# Editing an antibody Fv against a cyanobacterial phosphatase

The target is a low molecular weight phosphatase family protein from Cyanophyceae.

Target sequence: MKKVLFLCTGNYFRSRFAELLFNDLARKQGLEWEADSRGIALGRGIPTIGAISWFTIRKLQSQGVILPKTQRNPIQVNNEDFQTAEIIIAMNEAEHRPLMLKRFPEWVDKVEYWNIRDSHQGLPTIALRKLENNIIQLIERLASS

Starting Fv, numbered sequentially along each chain: VH: EVQLVQSGAEVKKPGESLKISCKGSGYTFTNYAIHWVRQAPGQRLEWMGSIKPYNGKTAYNQKFKDRFVFSLDTSVSTAYLQISSLKAEDTAVYYCARYDHLGMDYWGQGTTVTVSS VL: DIQMTQSPSSVSASVGDRVTITCSASQGIDGPLNWYQQKPGKAPKLLIYHASTLQSGVPSRFSGSGSGTDFTLTISSLQPEDFATYYCQYILKFPLTFGGGTKLEIK

Backbone model:
């Protein structure tokens, strides 16, 4: 089973959506891939409600993704996570490349950077729509190889 | 099976301090935030704030940020609310509640605090 | 901060009546609103989350609806054990504001 690692800063909103949607789609298509997600710098953002963003949960449910009633807390990324992943994707280059350079310099150039902005910028539904499209394209690329 | 058990009633004088405990059982304590809610006699519920056991992060309602301190002891699955420099207006029932990503699904029984001279 | 206004502040009704309680947000909140029941001398109890979903173990006579700024809690056939105060709560952003409460009295 090959692993995709999705990263955002807090592992609360963007990377959680990516993980859960990817795993739902990969499972439904029988792909030999699974995703996990981590935060690059837990605790940097504003205080959050619960273990996962309401917007993430709502969007996934609207797409028919069946979710467990309990959701794990955000998890801080470590070197073992990087070492076991075949593909490493960070949600936003402008935000995450500097964090990666400071905290994990040996990995900064081994990460694929996307352009998905954080929800605290006021437009979470737009961010999730763009992220959904990126996840679908990733699934299609992995399925056709 | 999920339970939150709070410490007993307190009768205090103005200027004193107190610390209310809230012990969780029947679940993995560090997986859920603990929220604190106040209810003065005959009044509405007031959200005071929250603390996350997995990272210690707090969020306070602005009304309660000066004399009210949330803390944890994860080794005994317990959250604490400390109130310093007690005033008569602090007379209320104080609740703790577990927050799963849907809401405050389990509540403690409440701790009655009476502040009188 | 979002303000939550509940109405009525109290209502008196008979067993078997249909009761509707409203909660209005000071601006649109798109569904992240919960309802709680509190009986005298007891802690509140989650009834409905995300405006319309019943918490496990809540009788089907309770229902919730609404979106934007206006939300309702309905009890389709009032029972004696439904005597309580009902609170709505905004849950999207801090502070997690409660409404003022609606006291339901059984005639």
């Amino acid at each position: 089973m090959k692993k995709v690692l999705f990263l955002c800063t807090g592992n609360y909103f963007r990377s959680r959506f990516a993980e859960l949607l990817f795993n739902d789609l990969a499972r439904k298509q029988g792909l030999e891939w699974e995703a996990d997600s981590r935060g690059i710098a837990l605790g940097r953002g504003i205080p959050t409600i619960g273990a996962i963003s309401w917007f993430t949960i709502r969007k996934l449910q609207s797409q028919g993704v069946i979710l467990p009633k309990t959701q794990r807390n955000p998890i801080q990324v470590n070197n073992e996570d990087f070492q076991t992943a075949e593909i490493i994707i960070a949600m936003n280059e402008a935000e995450h490349r500097p964090l990666m350079l400071k905290r994990f310099p040996e990995w900064v150039d081994k990460v694929e950077y996307w352009n998905i902005r954080d929800s605290h910028q006021g437009l979470p539904t737009i961010a999730l729509r763009k992220l959904e499209n990126n996840i679908i394209q990733l699934i299609e690329r992995l399925a056709s190889s | 099976e999920v339970q939150l058990v709070q410490s007993g009633a307190e009768v205090k004088k103005p200027g004193e301090s107190l610390k209310i405990s809230c012990k969780g059982s029947g679940y993995t304590f560090t997986n859920y935030a603990i929220h604190w809610v106040r209810q003065a006699p005959g009044q509405r519920l007031e959200w005071m704030g929250s603390i996350k056991p997995y990272n210690g992060k707090t969020a306070y309602n602005q009304k309660f940020k000066d004399r009210f301190v949330f803390s944890l002891d994860t080794s005994v699955s317990t959250a604490y609310l400390q109130i310093s420099s007690l005033k008569a207006e602090d007379t209320a029932v104080y609740y703790c509640a577990r927050y799963d990503h849907l809401g405050m699904d389990y509540w403690g029984q409440g701790t009655t605090v009476t502040v009188s001279s | 901060d979002i303000q939550m206004t509940q109405s009525p502040s109290s209502v008196s009704a008979s067993v078997g009546d249909r009761v509707t309680i409203t909660c209005s947000a000071s601006q649109g909140i798109d569904g992240p609103l919960n309802w709680y029941q509190q009986k005298p001398g007891k802690a509140p109890k989650l009834l409905i989350y995300h405006a319309s979903t019943l918490q496990s173990g809540v009788p089907s006579r309770f229902s919730g609806s609404g979106s934007g700024t206006d939300f309702t809690l309905t009890i389709s056939s009032l029972q004696p054990e439904d005597f309580a105060t009902y609170y709505c709560q905004y849950i999207l952003k801090f502070p997690l504001t409660f409404g003022g409460g609606t006291k339901l009295e059984i005639k």

Nothing here rests on a binding measurement; every structure and outcome is a prediction.

1. What happens when heavy-chain Y99N, light-chain P32L and light-chain L92M enter the starting design, our first reference? The mutant is predicted to destabilize the complex severely. In the reference, Y99 lies against target I49 and G50, P32 against W54, and L92 against W54 and F55. The mutant cannot be placed reliably, so its contacts are unknown. Trading an aromatic ring for a small amide may weaken the nonpolar packing, but any of the edits could be responsible.

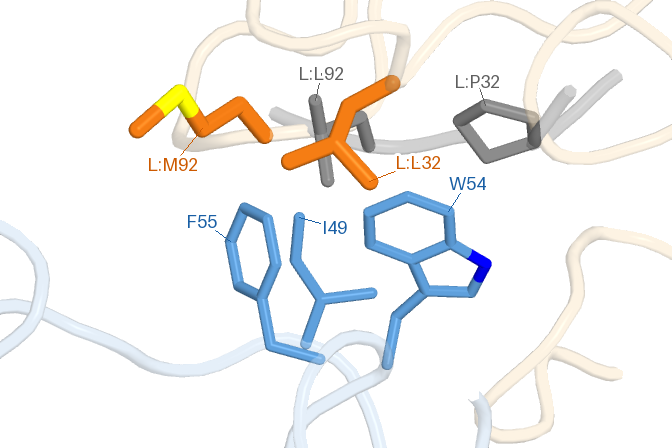
Light-chain L92M and P32L near target I49, W54 and F55, with old side chains gray, new ones orange and target residues blue. Here and below, any dashes link polar atoms that lie close in one sampled model; the text counts only contacts that most of the models share.

2. How does the reference respond to light-chain D30S and L96M? The pair is computed to be highly unfavorable. D30, in CDR-L1, forms a salt bridge with target R58, while L96, in CDR-L3, rests on I49. Serine cannot supply the charge, and methionine is more flexible than leucine. Either could matter, but no dependable binding mode emerges to show which.

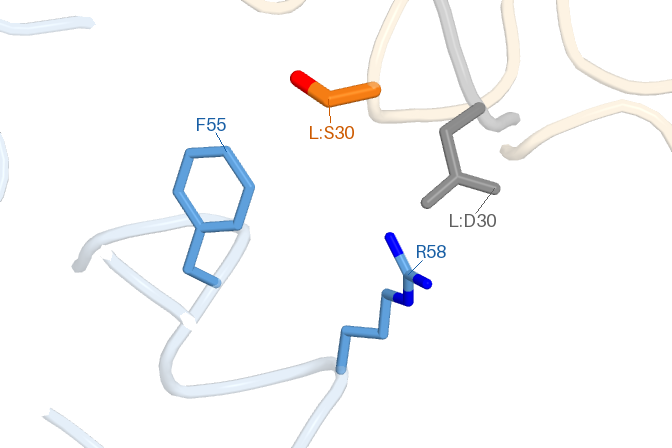
Light-chain D30S, overlaid on the reference pose, near target F55 and R58.

3. What about heavy-chain Y54E with light-chain P32M and L92D? These edits are predicted to diminish binding sharply. Heavy-chain Y54 normally covers target N73 and P74, while the two light-chain residues meet the helix carrying W54 and F55. The mutant's placement is uncertain, but putting carboxylates where a ring and a leucine pack plausibly costs both nonpolar contact and favorable hydration.

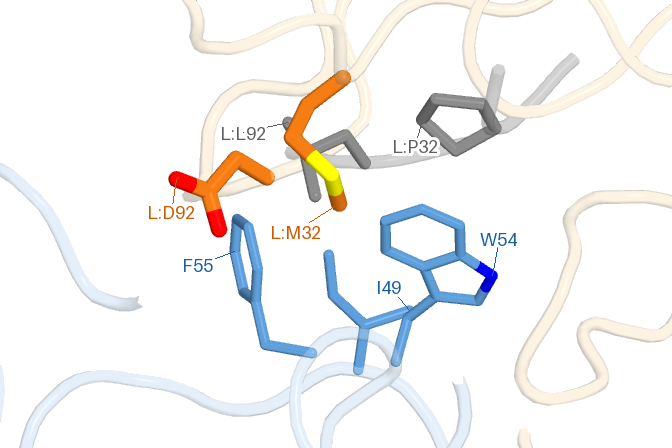
Light-chain L92D and P32M near target I49, W54 and F55.

4. What does heavy-chain H101N, in CDR-H3, do alone? It is predicted to stabilize the complex. Histidine sits against target I52, I57 and Q71. Asparagine gives up Q71, keeps both isoleucines and adds hydrogen bonds to the backbone of A51 and I52, while heavy-chain Y32 gains a hydrogen bond to T70. The compact amide seems well suited to this loop's backbone. The mutant becomes the reference.

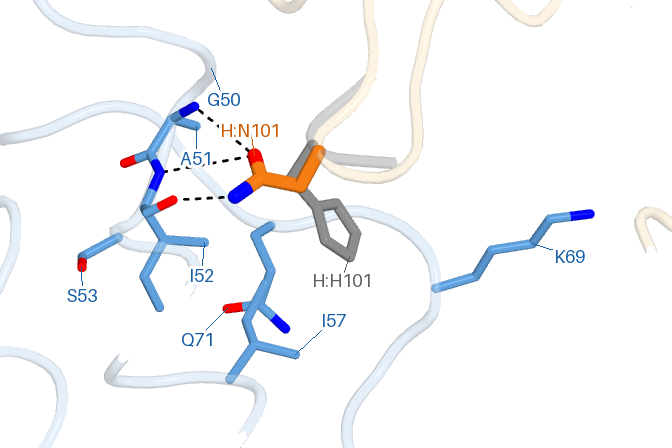
Heavy-chain H101N among target A51, I52, I57 and Q71.

5. Where do heavy-chain N31Y and K57H, together with light-chain P32L, lead? They are predicted to be very harmful. K57 hydrogen-bonds to the backbone of target G43 and G45, whereas histidine merely leans on G43, perhaps because it lacks lysine's reach. Heavy-chain N101 also loses I57. Position 31 still only grazes N73, and light-chain L32 meets W54 as proline does, so those edits bring no evident compensation.

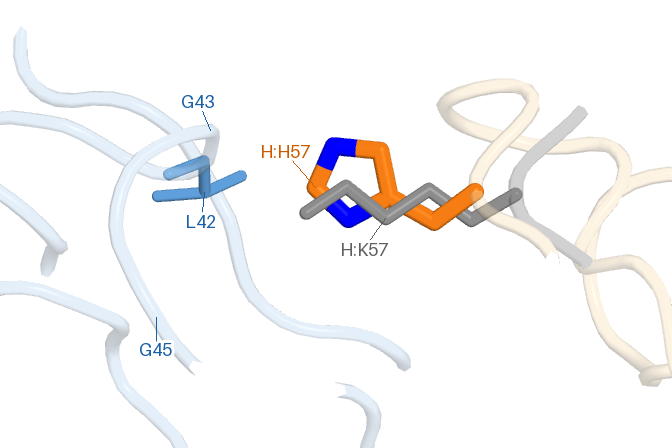
Heavy-chain K57H beside target L42, G43 and G45.

6. How do light-chain D30F and P32A fare as a pair? The mutant is computed to be unfavorable. F30 exchanges the salt bridge to target R58 for packing on F55, and A32 stays against W54. Heavy-chain N101 gains contact with A51 but loses I57. The new aromatic contact may not repay these losses here, although the two edits cannot be judged separately.

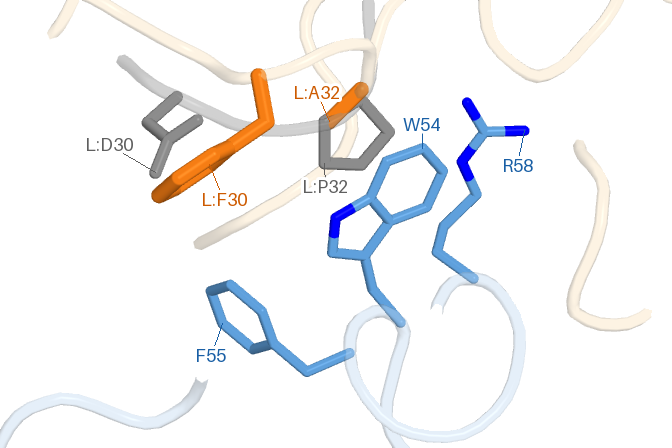
Light-chain D30F and P32A near target W54, F55 and R58.

7. What follows from heavy-chain Y99D plus light-chain P32E and L92Y? Together they are predicted to destabilize the complex greatly, and no trustworthy arrangement is found. Two acids replace residues that pack on target I49, G50 and W54, none of which offers a positive charge. Tyrosine may also be too bulky for leucine's place beside W54 and F55.

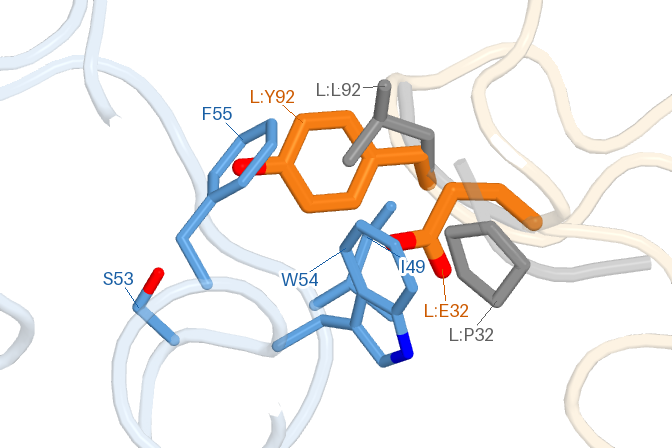
Light-chain L92Y and P32E, overlaid on the reference pose, near target I49, W54 and F55.

8. What is the effect of heavy-chain K52T with light-chain P32V and L96M? The combination is predicted to diminish binding substantially. K52, in CDR-H2, hydrogen-bonds to the side chain of target T48 and the backbone of T48 and G50. Threonine is probably too short to do likewise. However, the residues against W54 and I49 change too, and the mutant's position is too uncertain to assign a cause.

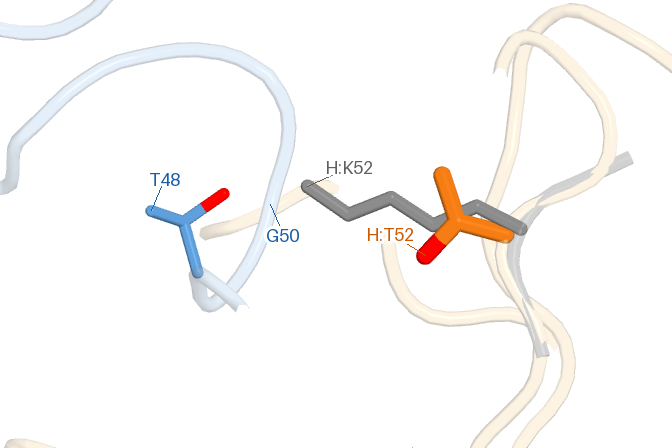
Heavy-chain K52T, overlaid on the reference pose, beside target T48 and G50.

9. How does a mutant with heavy-chain Y54R and N101F compare? It is computed to be far less favorable than the reference, with no well-defined docking. Phenylalanine cannot make the side-chain hydrogen bonds that asparagine can offer the backbone of target A51 and I52. Arginine, meanwhile, substitutes a flexible, charged chain for the ring on N73 and P74.

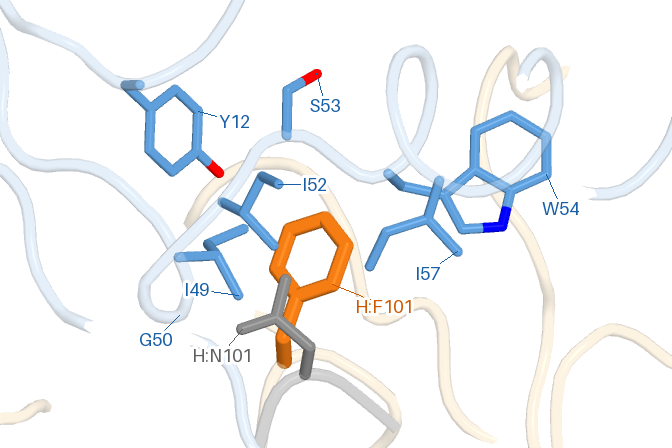
Heavy-chain N101F, overlaid on the reference pose, near target G50, I52 and I57.

10. What comes of heavy-chain N31D and light-chain F94V? The pair is predicted to be markedly harmful. F94 spans target P47, T48 and I49, but valine reaches only I49. Heavy-chain A59 loses P47 and N101 loses I57, although K52 gains packing on G50. Since position 31 hardly meets N73 before or after, the missing ring is the likelier cause.

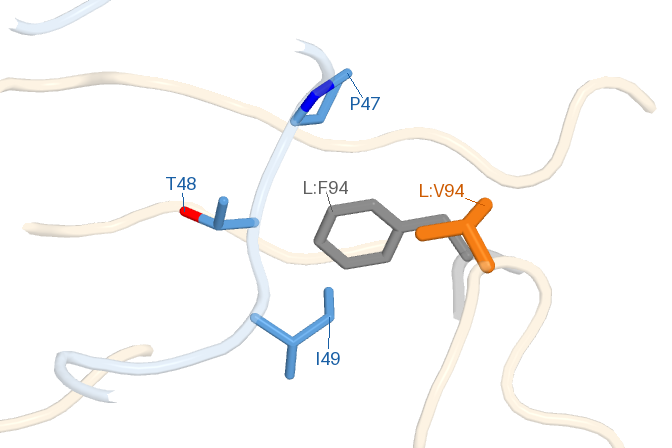
Light-chain F94V against target P47, T48 and I49.

11. What if heavy-chain Y99F joins light-chain D30F and I91A? This mutant is predicted to boost binding. F99 keeps tyrosine's contacts with target I49 and G50, so the hydroxyl appears dispensable. F30 replaces the salt bridge with packing on W54 and R58, and neighboring light-chain I29 now reaches F55. Position 91 remains at the fringe of I49. Broader nonpolar contact may explain the gain, but no single edit can be credited, and D30F also appears in the unfavorable mutant 6. All three edits pass into the new reference.

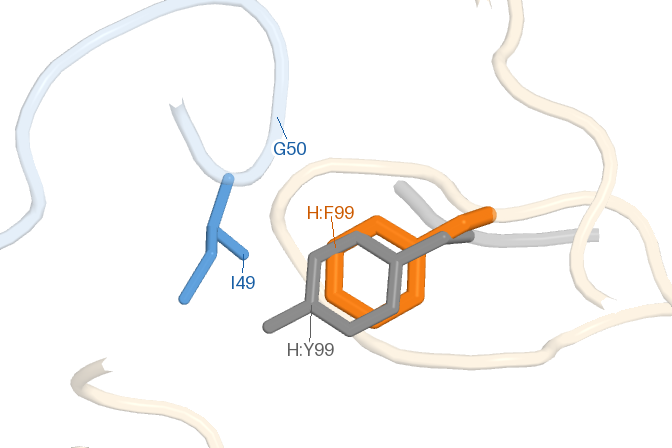
Heavy-chain Y99F against target I49 and G50.

12. What do light-chain P32A and K93H bring? They are predicted to destabilize the complex. A32 retains target W54, and position 93 swaps a glancing contact with I49 for one with F55. Nearby in the light chain, F30 gains F55 but loses R58, I29 loses F55, and H50 gains a hydrogen bond to W54. These mixed changes do not clearly explain the decline.

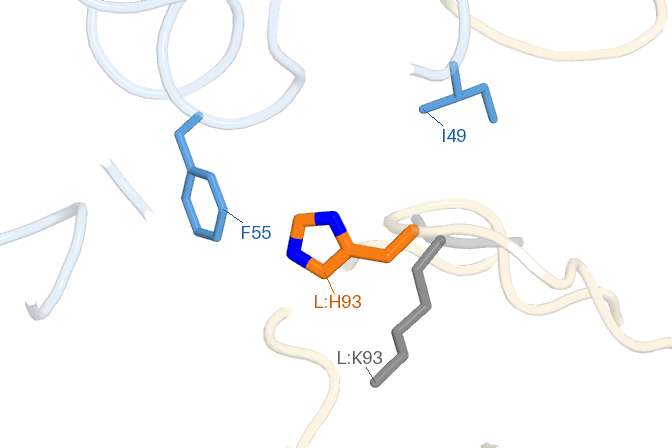
Light-chain K93H near target I49 and F55.

13. How does heavy-chain K52R do alongside light-chain I29V and L96M? The mutant is computed to be strongly unfavorable and has no reliable placement. Arginine keeps the charge, but its broad tip may not fit lysine's hydrogen bonds to target T48 and G50. Valine shortens the side chain against F55, and methionine alters the one against I49. Even conservative edits can be costly in combination.

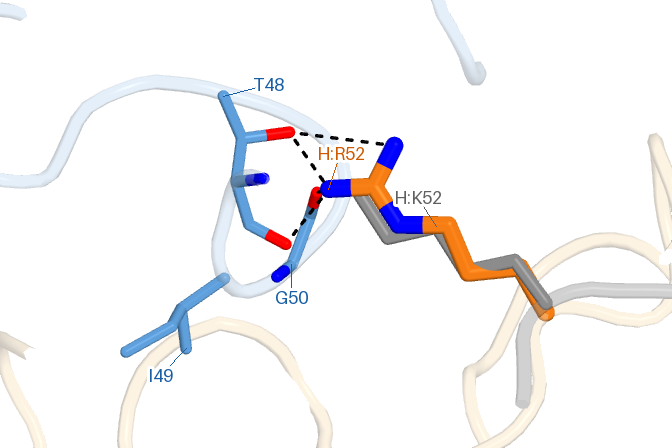
Heavy-chain K52R near target T48, I49 and G50.

14. What results from pairing heavy-chain M104F with light-chain P32A? The edits are predicted to be helpful. Position 104, in CDR-H3, makes no lasting target contact in either form, and A32 still meets W54. Elsewhere in the heavy chain, H35 gains a hydrogen bond to the I49 backbone, N31 packs on T70 and K52 on G50. N101 loses its G50 contact and its hydrogen bond to I52, and L102 leaves K69. Because P32A also occurs in unfavorable mutants 6 and 12, F104 may be reshaping the site indirectly, though it is never tested alone. Both edits are carried into the reference.

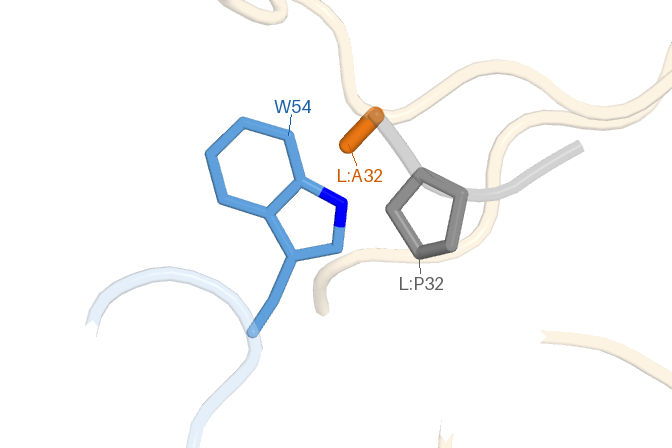
Light-chain P32A beside target W54.

15. What changes with heavy-chain Y32K and light-chain F30L? Binding is predicted to diminish steeply. Y32 both packs on and hydrogen-bonds to target T70, which lysine scarcely reaches. F30 now lies against W54 and F55; leucine keeps F55 but trades the W54 packing for a backbone hydrogen bond. The heavy-chain contacts just gained by N31, H35 and K52 vanish, suggesting that one or both rings help seat the wider interface.

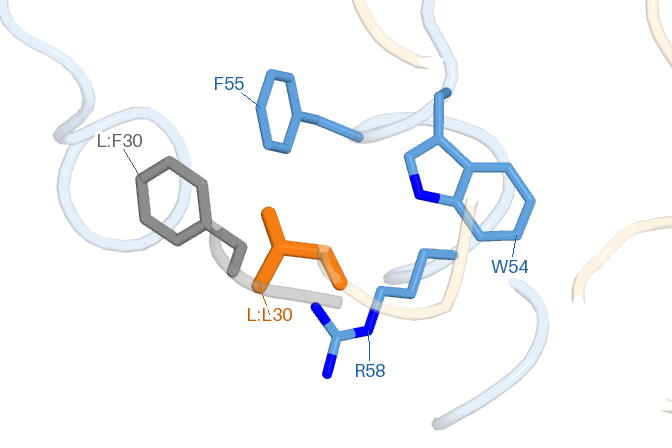
Light-chain F30L near target W54, F55 and R58.

16. What happens with heavy-chain N101Y, light-chain G31W and light-chain L96N? The set is predicted to be severely harmful, leaving the binding mode unresolved. Tyrosine may crowd the spot where N101 hydrogen-bonds to the backbone of target A51 and rests on I52. Tryptophan adds great bulk where glycine only brushes W54, and asparagine puts a polar group where leucine meets I49.

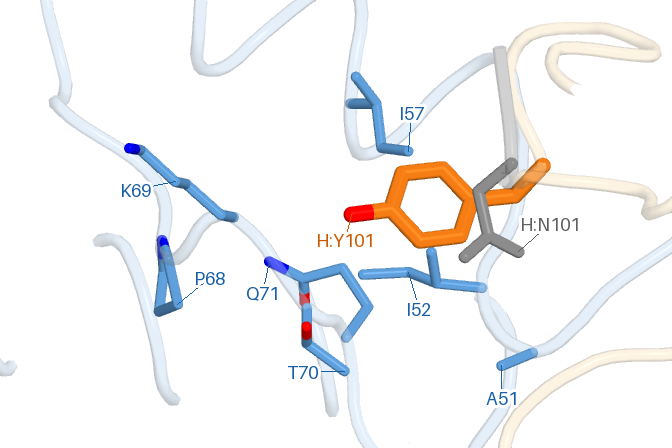
Heavy-chain N101Y, overlaid on the reference pose, near target A51, I52 and I57.

17. How do heavy-chain F29L and N101H combine with light-chain L92G? They are predicted to destabilize the complex heavily, and the mutant's contacts cannot be established. Histidine reverses the helpful edit beside target A51, and glycine removes the side chain that packs on W54 and F55. F29 has no persistent target contact, so any effect from it would probably come through the shape of CDR-H1.

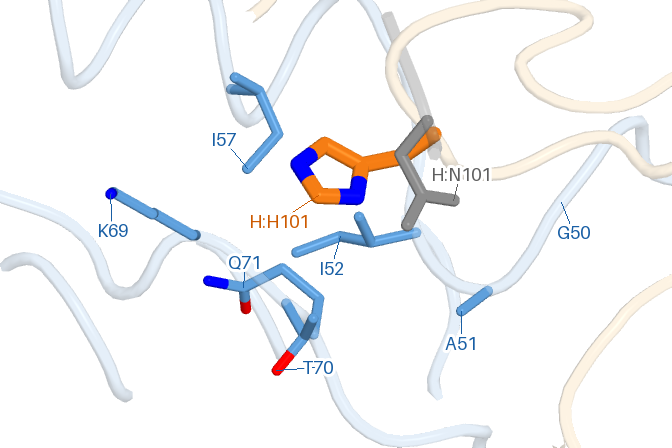
Heavy-chain N101H near target A51, I52, I57 and Q71.

The best design overall is mutant 14, which is predicted to bind far better than the start and has a confidently modelled interface. It carries heavy-chain Y99F, H101N and M104F, and light-chain D30F, P32A and I91A.

Final sequence: VH: EVQLVQSGAEVKKPGESLKISCKGSGYTFTNYAIHWVRQAPGQRLEWMGSIKPYNGKTAYNQKFKDRFVFSLDTSVSTAYLQISSLKAEDTAVYYCARFDNLGFDYWGQGTTVTVSS VL: DIQMTQSPSSVSASVGDRVTITCSASQGIFGALNWYQQKPGKAPKLLIYHASTLQSGVPSRFSGSGSGTDFTLTISSLQPEDFATYYCQYALKFPLTFGGGTKLEIK

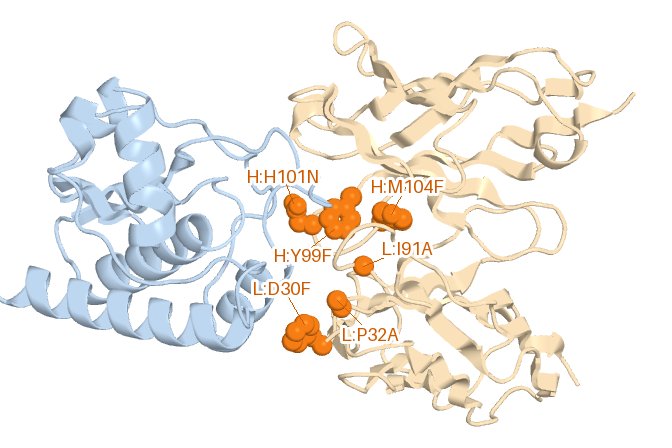
The final complex, with the target pale blue, the binder pale orange and side chains that differ from the start shown as orange spheres.

Along the target's P47–I52 loop, the predictions favor nonpolar packing combined with hydrogen bonds to the backbone. Heavy-chain F99 and light-chain F94 supply rings, and light-chain L96 adds a leucine against I49. Heavy-chain K52 bonds to T48 and G50, H35 to I49, and N101 to A51. The small amide at 101 is the best-supported preference, since only that edit is tested alone.

On the target helix, the predictions favor a largely hydrophobic surface: light-chain F30 and L92 against W54 and F55, A32 and H50 against W54, and heavy-chain L102 against I57. The salt bridge to R58 appears dispensable in this setting. At the neighboring target loop, they favor keeping heavy-chain Y32 on T70 and Y54 on N73. Behind the interface, heavy-chain F104 is worth retaining together with light-chain A32.

The predictions argue against acids at the nonpolar contacts, rings at heavy-chain 101, a smaller side chain at light-chain 94, and replacing heavy-chain K52 or light-chain L92 and L96. Most of these warnings come from combined edits, so they are less certain for any single position.